# Designing a minibinder against a DUF2498 family protein

The target is a DUF2498 family protein from the Acinetobacter calcoaceticus/baumannii complex.

Target sequence: MKLVTKKQLLEIANEMAQQQDEYFEGLILDGVEVMGGNFIFTGQGFSDGKGNVNIEKWALVELIIKKIEPVLRANYIIVG

Starting binder sequence: SFSLFEEVMEIVKKSGVDDEDFEELEESLENFFNNFEELYELVVEVGDTDAIIRFIYWFFSTLVDILSDFIGDDDVTEVMSEFLQIFLAEQ

Computed backbone of the complex, before any changes:
């Protein structure tokens, strides 16, 4: 287990996300919290900031998080 | 039946936004709540608790962003506080 800040974990998570087949230009993981032993990531890139949502892109973000979160949780602990 | 859109609009109306901004804000919020309702049904149907939590964070963050284009920060805080109380009581 490695100790990381939220900022460091987000950098690692975004690098992993870019390696996924589901990745699309503009996808950014910009927040993370620990809840019930899981990392709860928040993502951007599926909304235009005015409430319009691309459901397909939202689904891609969800798929990516489901792939990467277990790996990140197994290797990292958030500190600070 | 009650809707989250109508609840937010009632709170916003009390904040004293002018008529022209109110119409534009109303249109933006109606579109946002329609999109939110569509996605929320899909997210809940899947039953993934983490996805539900993530979606709720997105909903409140986006609502703040939309309101912030039309009303001041103190008013946004007041609207969000009142709405959160109603939202939690209804869920």
């Amino acid at each position: 287990m490695k100790l990381v800040t939220k900022k460091q974990l987000l950098e690692i998570a975004n690098e992993m996300a870019q390696q996924q087949d589901e990745y699309f230009e503009g996808l950014i993981l910009d927040g993370v919290e620990v809840m019930g032993g899981n990392f709860i990531f928040t993502g951007q890139g599926f909304s235009d900031g005015k409430g319009n949502v691309n459901i397909e892109k939202w689904a891609l973000v969800e798929l990516i998080i489901k792939k990467i979160e277990p790996v990140l949780r197994a290797n990292y602990i958030i500190v600070g | 039946s009650f809707s989250l859109f109508e609840e937010v609009m009632e709170i916003v109306k009390k904040s004293g936004v002018d008529d022209e901004d109110f119409e534009e804000l109303e249109e933006s919020l109606e579109n946002f709540f329609n999109n939110f309702e569509e996605l929320y049904e899909l997210v809940v149907e899947v039953g993934d608790t983490d996805a539900i939590i993530r979606f709720i964070y997105w909903f409140f963050s986006t609502l703040v962003d939309i309101l912030s284009d039309f009303i001041g920060d103190d008013d946004v805080t007041e609207v969000m506080s009142e709405f959160l109380q109603i939202f939690l009581a209804e869920q």

All structures and binding outcomes here are computed, not measured.

## Mutant 1: L39I, V43A, D50G

Problem: Are L39I, V43A and D50G in the binder harmful or helpful together?

Solution: Harmful, the prediction suggests. In the binder's second helix, I39 keeps leucine's contacts with target I55 and W58 and adds V53, but the smaller A43 no longer reaches target W58. In the third helix, G50 loses the hydrogen bond to target N38 and most of the packing against I40. Trimming these side chains may explain the decline.

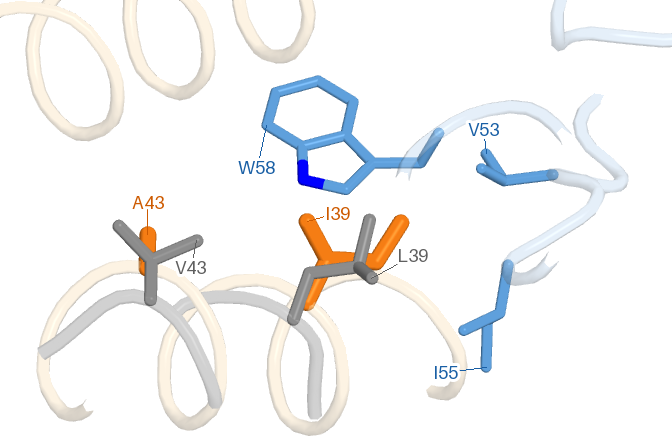
L39I and V43A near target V53, I55 and W58, with old side chains gray, new ones orange and target residues blue. Throughout, dashed lines are the polar contacts of just the one model drawn; the description keeps to bonds found in a majority of the models.

## Mutant 2: N35Y, E38Y, V43F

Problem: Does N35Y with E38Y and V43F bind better than the starting design, worse, or the same?

Solution: Far worse, as predicted, and with no reliable binding position. Originally, binder N35 hydrogen-bonds to the backbone of target G51, E38 grazes target I55, and V43 meets target W58. Three aromatic rings may overcrowd this face of the helix.

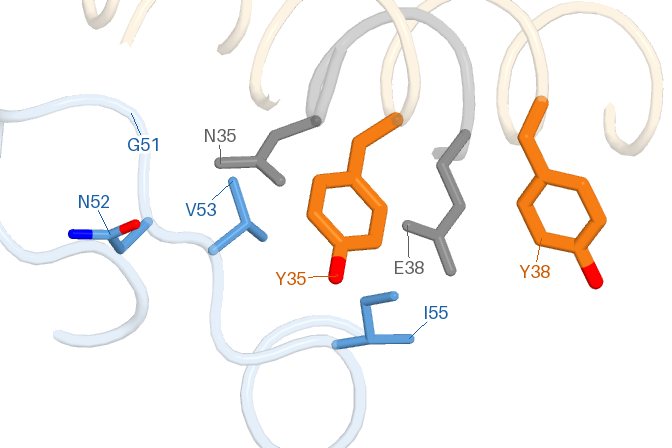
N35Y and E38Y beside target G51, N52, V53 and I55.

## Mutant 3: W58D

Problem: Would W58D be worth keeping?

Solution: No, predicted binding declines sharply. The binder's tryptophan, in the third helix, lies against target loop residues F46, S47 and V53. Aspartate retains F46, touches T42 and hydrogen-bonds to the G43 backbone, but gives up S47 and V53. A small, charged group is probably a poor replacement for a broad ring on this largely nonpolar patch.

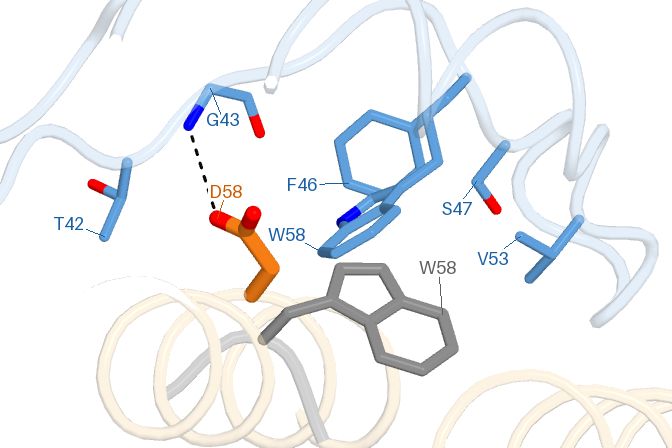
W58D among target T42, G43, F46, S47, V53 and W58.

## Mutant 4: L39I, A51V, W58F

Problem: True or false: L39I, A51V and W58F together strengthen binding.

Solution: False; modelled binding gets weaker. Binder F58 preserves tryptophan's partners and adds target W58, while V51 settles against target E62. However, I39 exchanges target I55 for V53, and binder D50 loses target N38 and I40. No single substitution can be blamed.

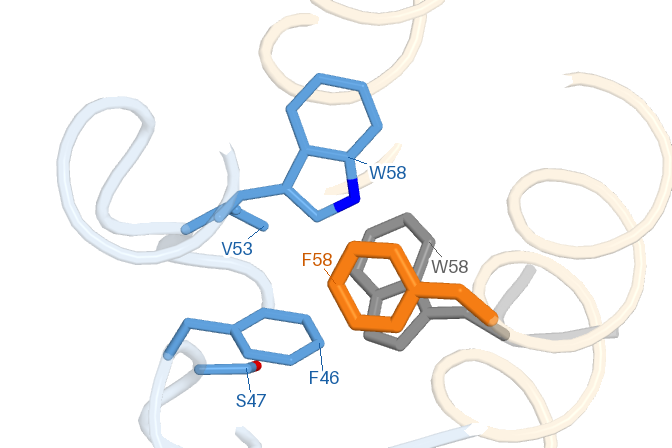
W58F beside target F46, S47, V53 and W58.

## Mutant 5: A51V

Problem: Is A51V alone harmful or helpful?

Solution: Helpful, according to the prediction, so this becomes the working design. Alanine, in the binder's third helix, hardly reaches target E62, whereas valine rests against it, probably filling spare room. Binder W58 also gains a hydrogen bond to target S47. The improvement comes even though binder D50 leaves target N38 and I40 and sits near the like-charged E62.

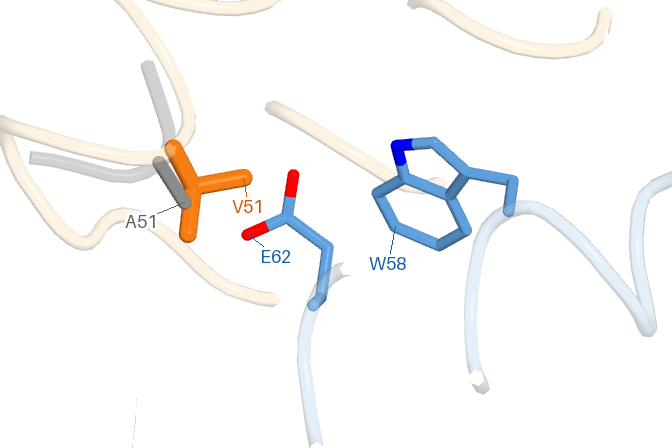
A51V next to target W58 and E62.

## Mutant 6: N35R, E38K, V51S

Problem: How does N35R with E38K and V51S compare with the working design?

Solution: It is predicted to be far worse, and its placement is uncertain. The substitutions remove binder N35, with its hydrogen bond to target G51, reverse a charge near target I55, and shrink the valine against target E62. Any of these could contribute.

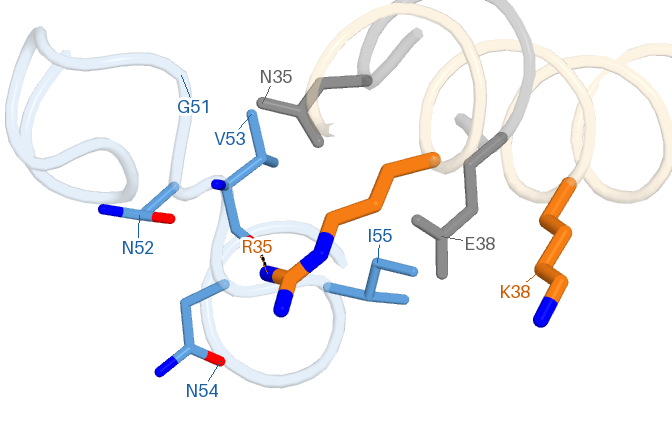
N35R and E38K alongside target residues G51 through I55.

## Mutant 7: S28G, V46T, R54K

Problem: Would S28G, V46T and R54K be worth adopting?

Solution: No, computed binding falls steeply, leaving no trustworthy pose. Binder S28 and V46 only brush the target in the working design. Binder R54, however, forms a salt bridge with target E62, hydrogen-bonds to the F41 backbone and lies against F41, T42 and I65. Lysine keeps the charge but lacks arginine's flat, multi-donor tip, making it a plausible but unproven cause.

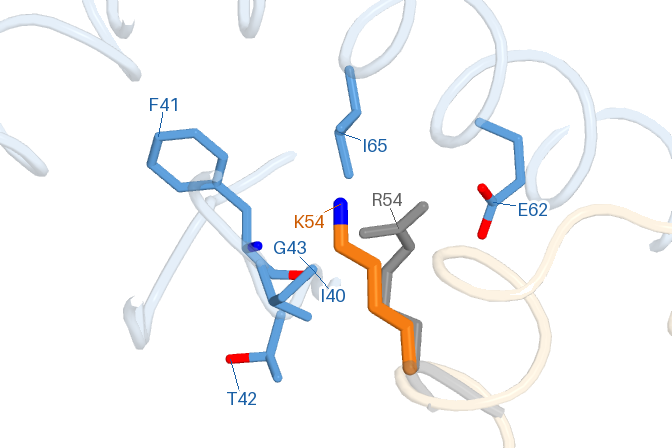
R54K, overlaid on the working design's pose, near target I40, F41, T42, G43, E62 and I65.

## Mutant 8: L39T, L42K, V46T

Problem: True or false: L39T, L42K and V46T together improve binding.

Solution: False; expected binding is much weaker, and the complex cannot be modelled with confidence. Both binder leucines cover target I55 and W58, with V46 at the edge. Polar and charged replacements probably spoil this hydrophobic match.

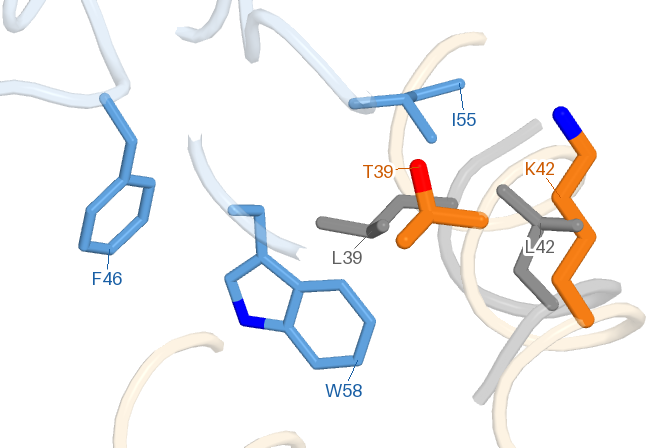
L39T and L42K facing target F46, I55 and W58.

## Mutant 9: L39I

Problem: Is L39I by itself harmful or helpful?

Solution: Harmful here, by prediction. Binder L39 contacts target I55 and W58, but isoleucine meets only V53. Binder I66 also loses target K50, although N35 gains a hydrogen bond to target N52. Branching closer to the backbone may fit less well in this arrangement.

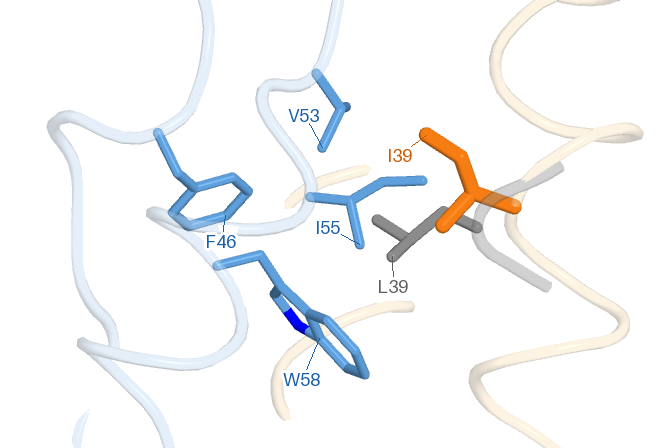
L39I near target F46, V53, I55 and W58.

## Mutant 10: F32M, I53T, Y57P

Problem: Is the F32M, I53T, Y57P mutant better, worse, or the same?

Solution: Far worse in the calculation, which finds no dependable pose. In the working design, binder F32 touches target G51, while I53 and Y57 cover the target strand residues M35, I40 and T42. Threonine offers less nonpolar surface, and proline may disrupt the third helix because it cannot donate a backbone hydrogen bond.

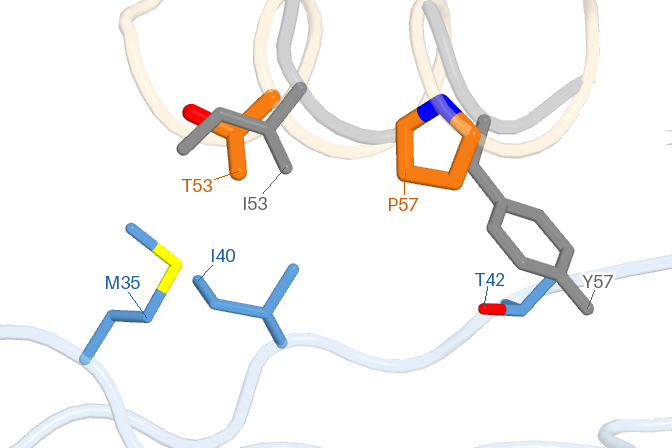
I53T and Y57P beside target M35, I40 and T42.

## Mutant 11: N31L, Y57T, T62L

Problem: Would N31L, Y57T and T62L be worth keeping?

Solution: No, predicted binding drops greatly. Binder L31 trades a hydrogen bond to target N52 for contact with G51. Binder T57 still touches target T42, and L62 reaches S47. Elsewhere, binder F32 loses target G51, and L42 loses I55 and W58. This lost packing may outweigh the new contacts.

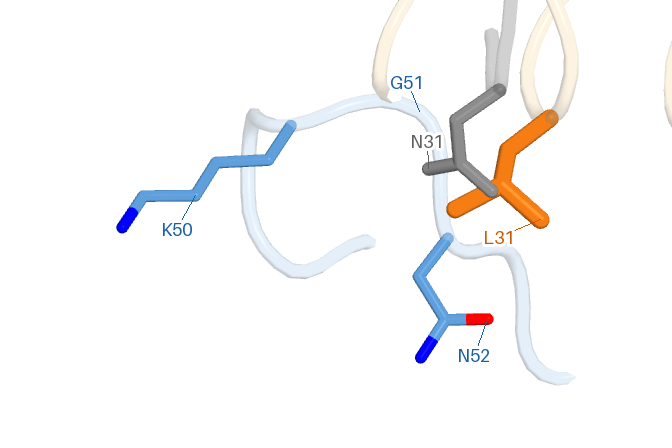
N31L by target K50, G51 and N52.

## Mutant 12: S28Q, W58Y, S61R

Problem: True or false: S28Q, W58Y and S61R together strengthen binding.

Solution: True, modelled binding improves, and all three enter the working design. Binder Q28, like serine, only grazes target K50. Binder Y58 keeps target F46, exchanges S47 and V53 for T42, and hydrogen-bonds to the G43 backbone. Aspartate made similar contacts and fared badly, suggesting that the ring matters. Where S61 had no stable partner, the longer R61 reaches the target's G43 backbone and forms a salt bridge with D30. Individual contributions remain unresolved.

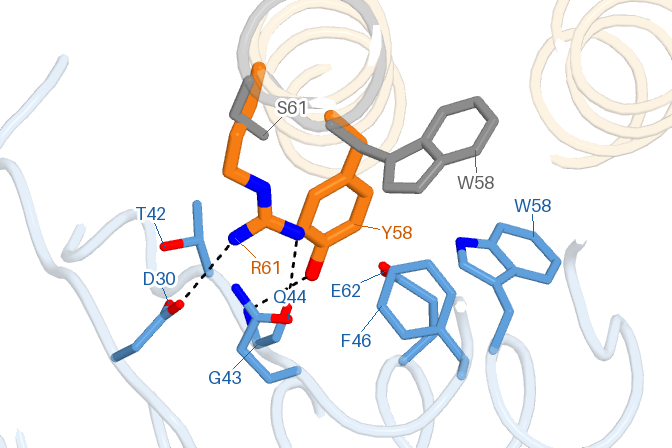
W58Y and S61R near target D30, T42, G43, Q44, F46, W58 and E62.

## Mutant 13: D19E, F36Y, L39I

Problem: Are D19E, F36Y and L39I harmful or helpful together?

Solution: Neither, the model suggests, so the working design stands. Binder position 19 stays clear of the target, and Y36 meets target V53 as phenylalanine does. Binder I39 adds target V53 and I55 to its W58 contact, while L42 loses I55, perhaps just redistributing the packing.

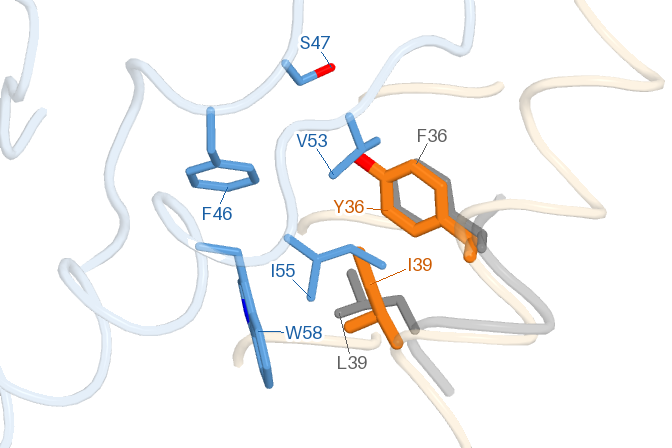
L39I and F36Y near target F46, S47, V53, I55 and W58.

## Mutant 14: D48E, I52L, T62D

Problem: Does D48E with I52L and T62D bind better, worse, or the same?

Solution: Better, as computed, and all three are carried forward. In a binder loop, the longer E48 forms a salt bridge with target K66, where aspartate had no lasting contact. Binder D62 hydrogen-bonds to target S47, whereas threonine only skimmed G51. Position 52 remains off the interface. The new polar pairings may explain the gain, which comes despite binder R61 losing its salt bridge to target D30.

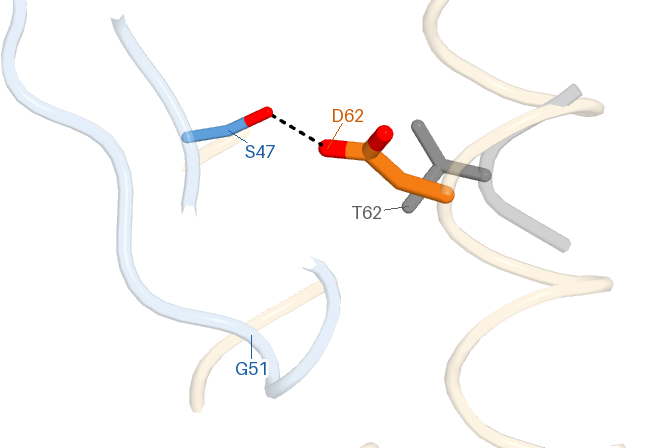
T62D beside target S47 and G51.

## Mutant 15: F32L, F36Y, L39I

Problem: Would F32L, F36Y and L39I be worth adopting?

Solution: Not especially; predicted binding barely changes. Binder position 32 still grazes target G51, position 36 still meets V53, and position 39 still covers I55 and W58. These conservative swaps seem to preserve the fit and are not kept.

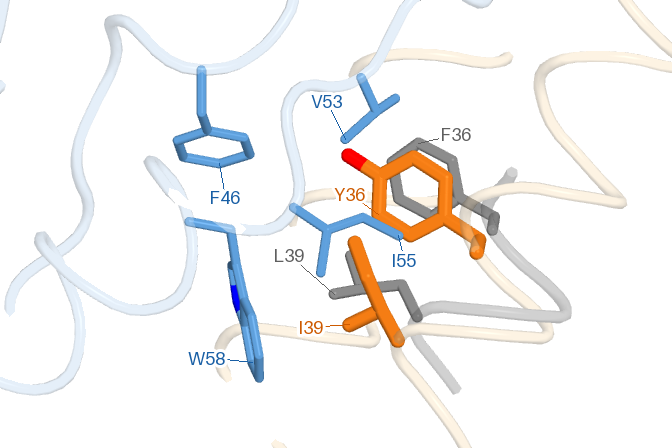
L39I and F36Y beside target F46, V53, I55 and W58.

## Mutant 16: L39I

Problem: True or false: L39I alone strengthens binding of the current working design.

Solution: False; expected binding is essentially unchanged, and leucine stays. Unlike in mutant 9, isoleucine retains target I55 and W58, so its effect appears to depend on the surrounding design.

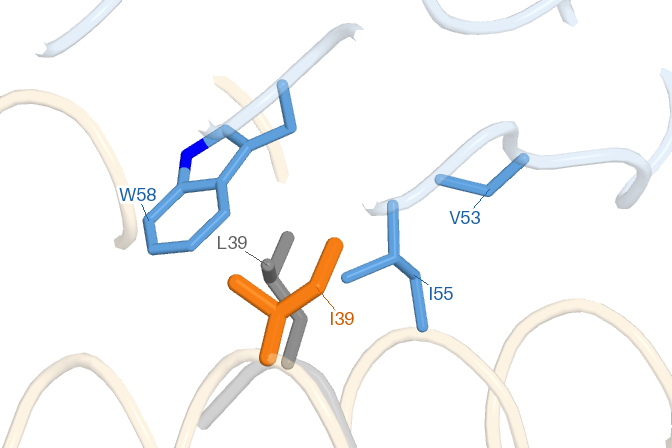
L39I against target V53, I55 and W58.

## What this target wants from a binder

The best design is mutant 14, carrying S28Q, D48E, A51V, I52L, W58Y, S61R and T62D. It is predicted to bind far better than the start, with a confidently modelled interface.

Final binder sequence: SFSLFEEVMEIVKKSGVDDEDFEELEEQLENFFNNFEELYELVVEVGETDVLIRFIYYFFRDLVDILSDFIGDDDVTEVMSEFLQIFLAEQ

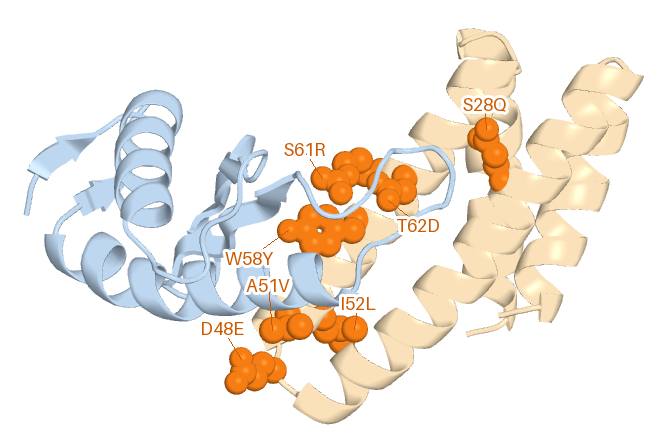
The final complex, with target pale blue, binder pale orange and side chains that differ from the start as orange spheres.

The predictions favor nonpolar side chains at binder positions 39, 42 and 43 over the target's I55/W58 patch, valine at 51 against target W58 and E62, and an aromatic ring at 58 against target F46. Binder I53 and Y57 cover target M35 and T42.

Around this core, the favored design places polar groups from its own side chains against specific target partners: N35 with the G51 backbone, R54 with E62 and the F41 backbone, Y58 and R61 with the G43 backbone, D62 with S47, and E48 with K66. Their separate contributions are untested.

The predictions disfavor aspartate at binder position 58 and find no benefit in isoleucine at 39. From combined substitutions, they also caution against crowding the second helix with aromatics, making its hydrophobic face polar, replacing N35 or R54, and putting proline in the third helix.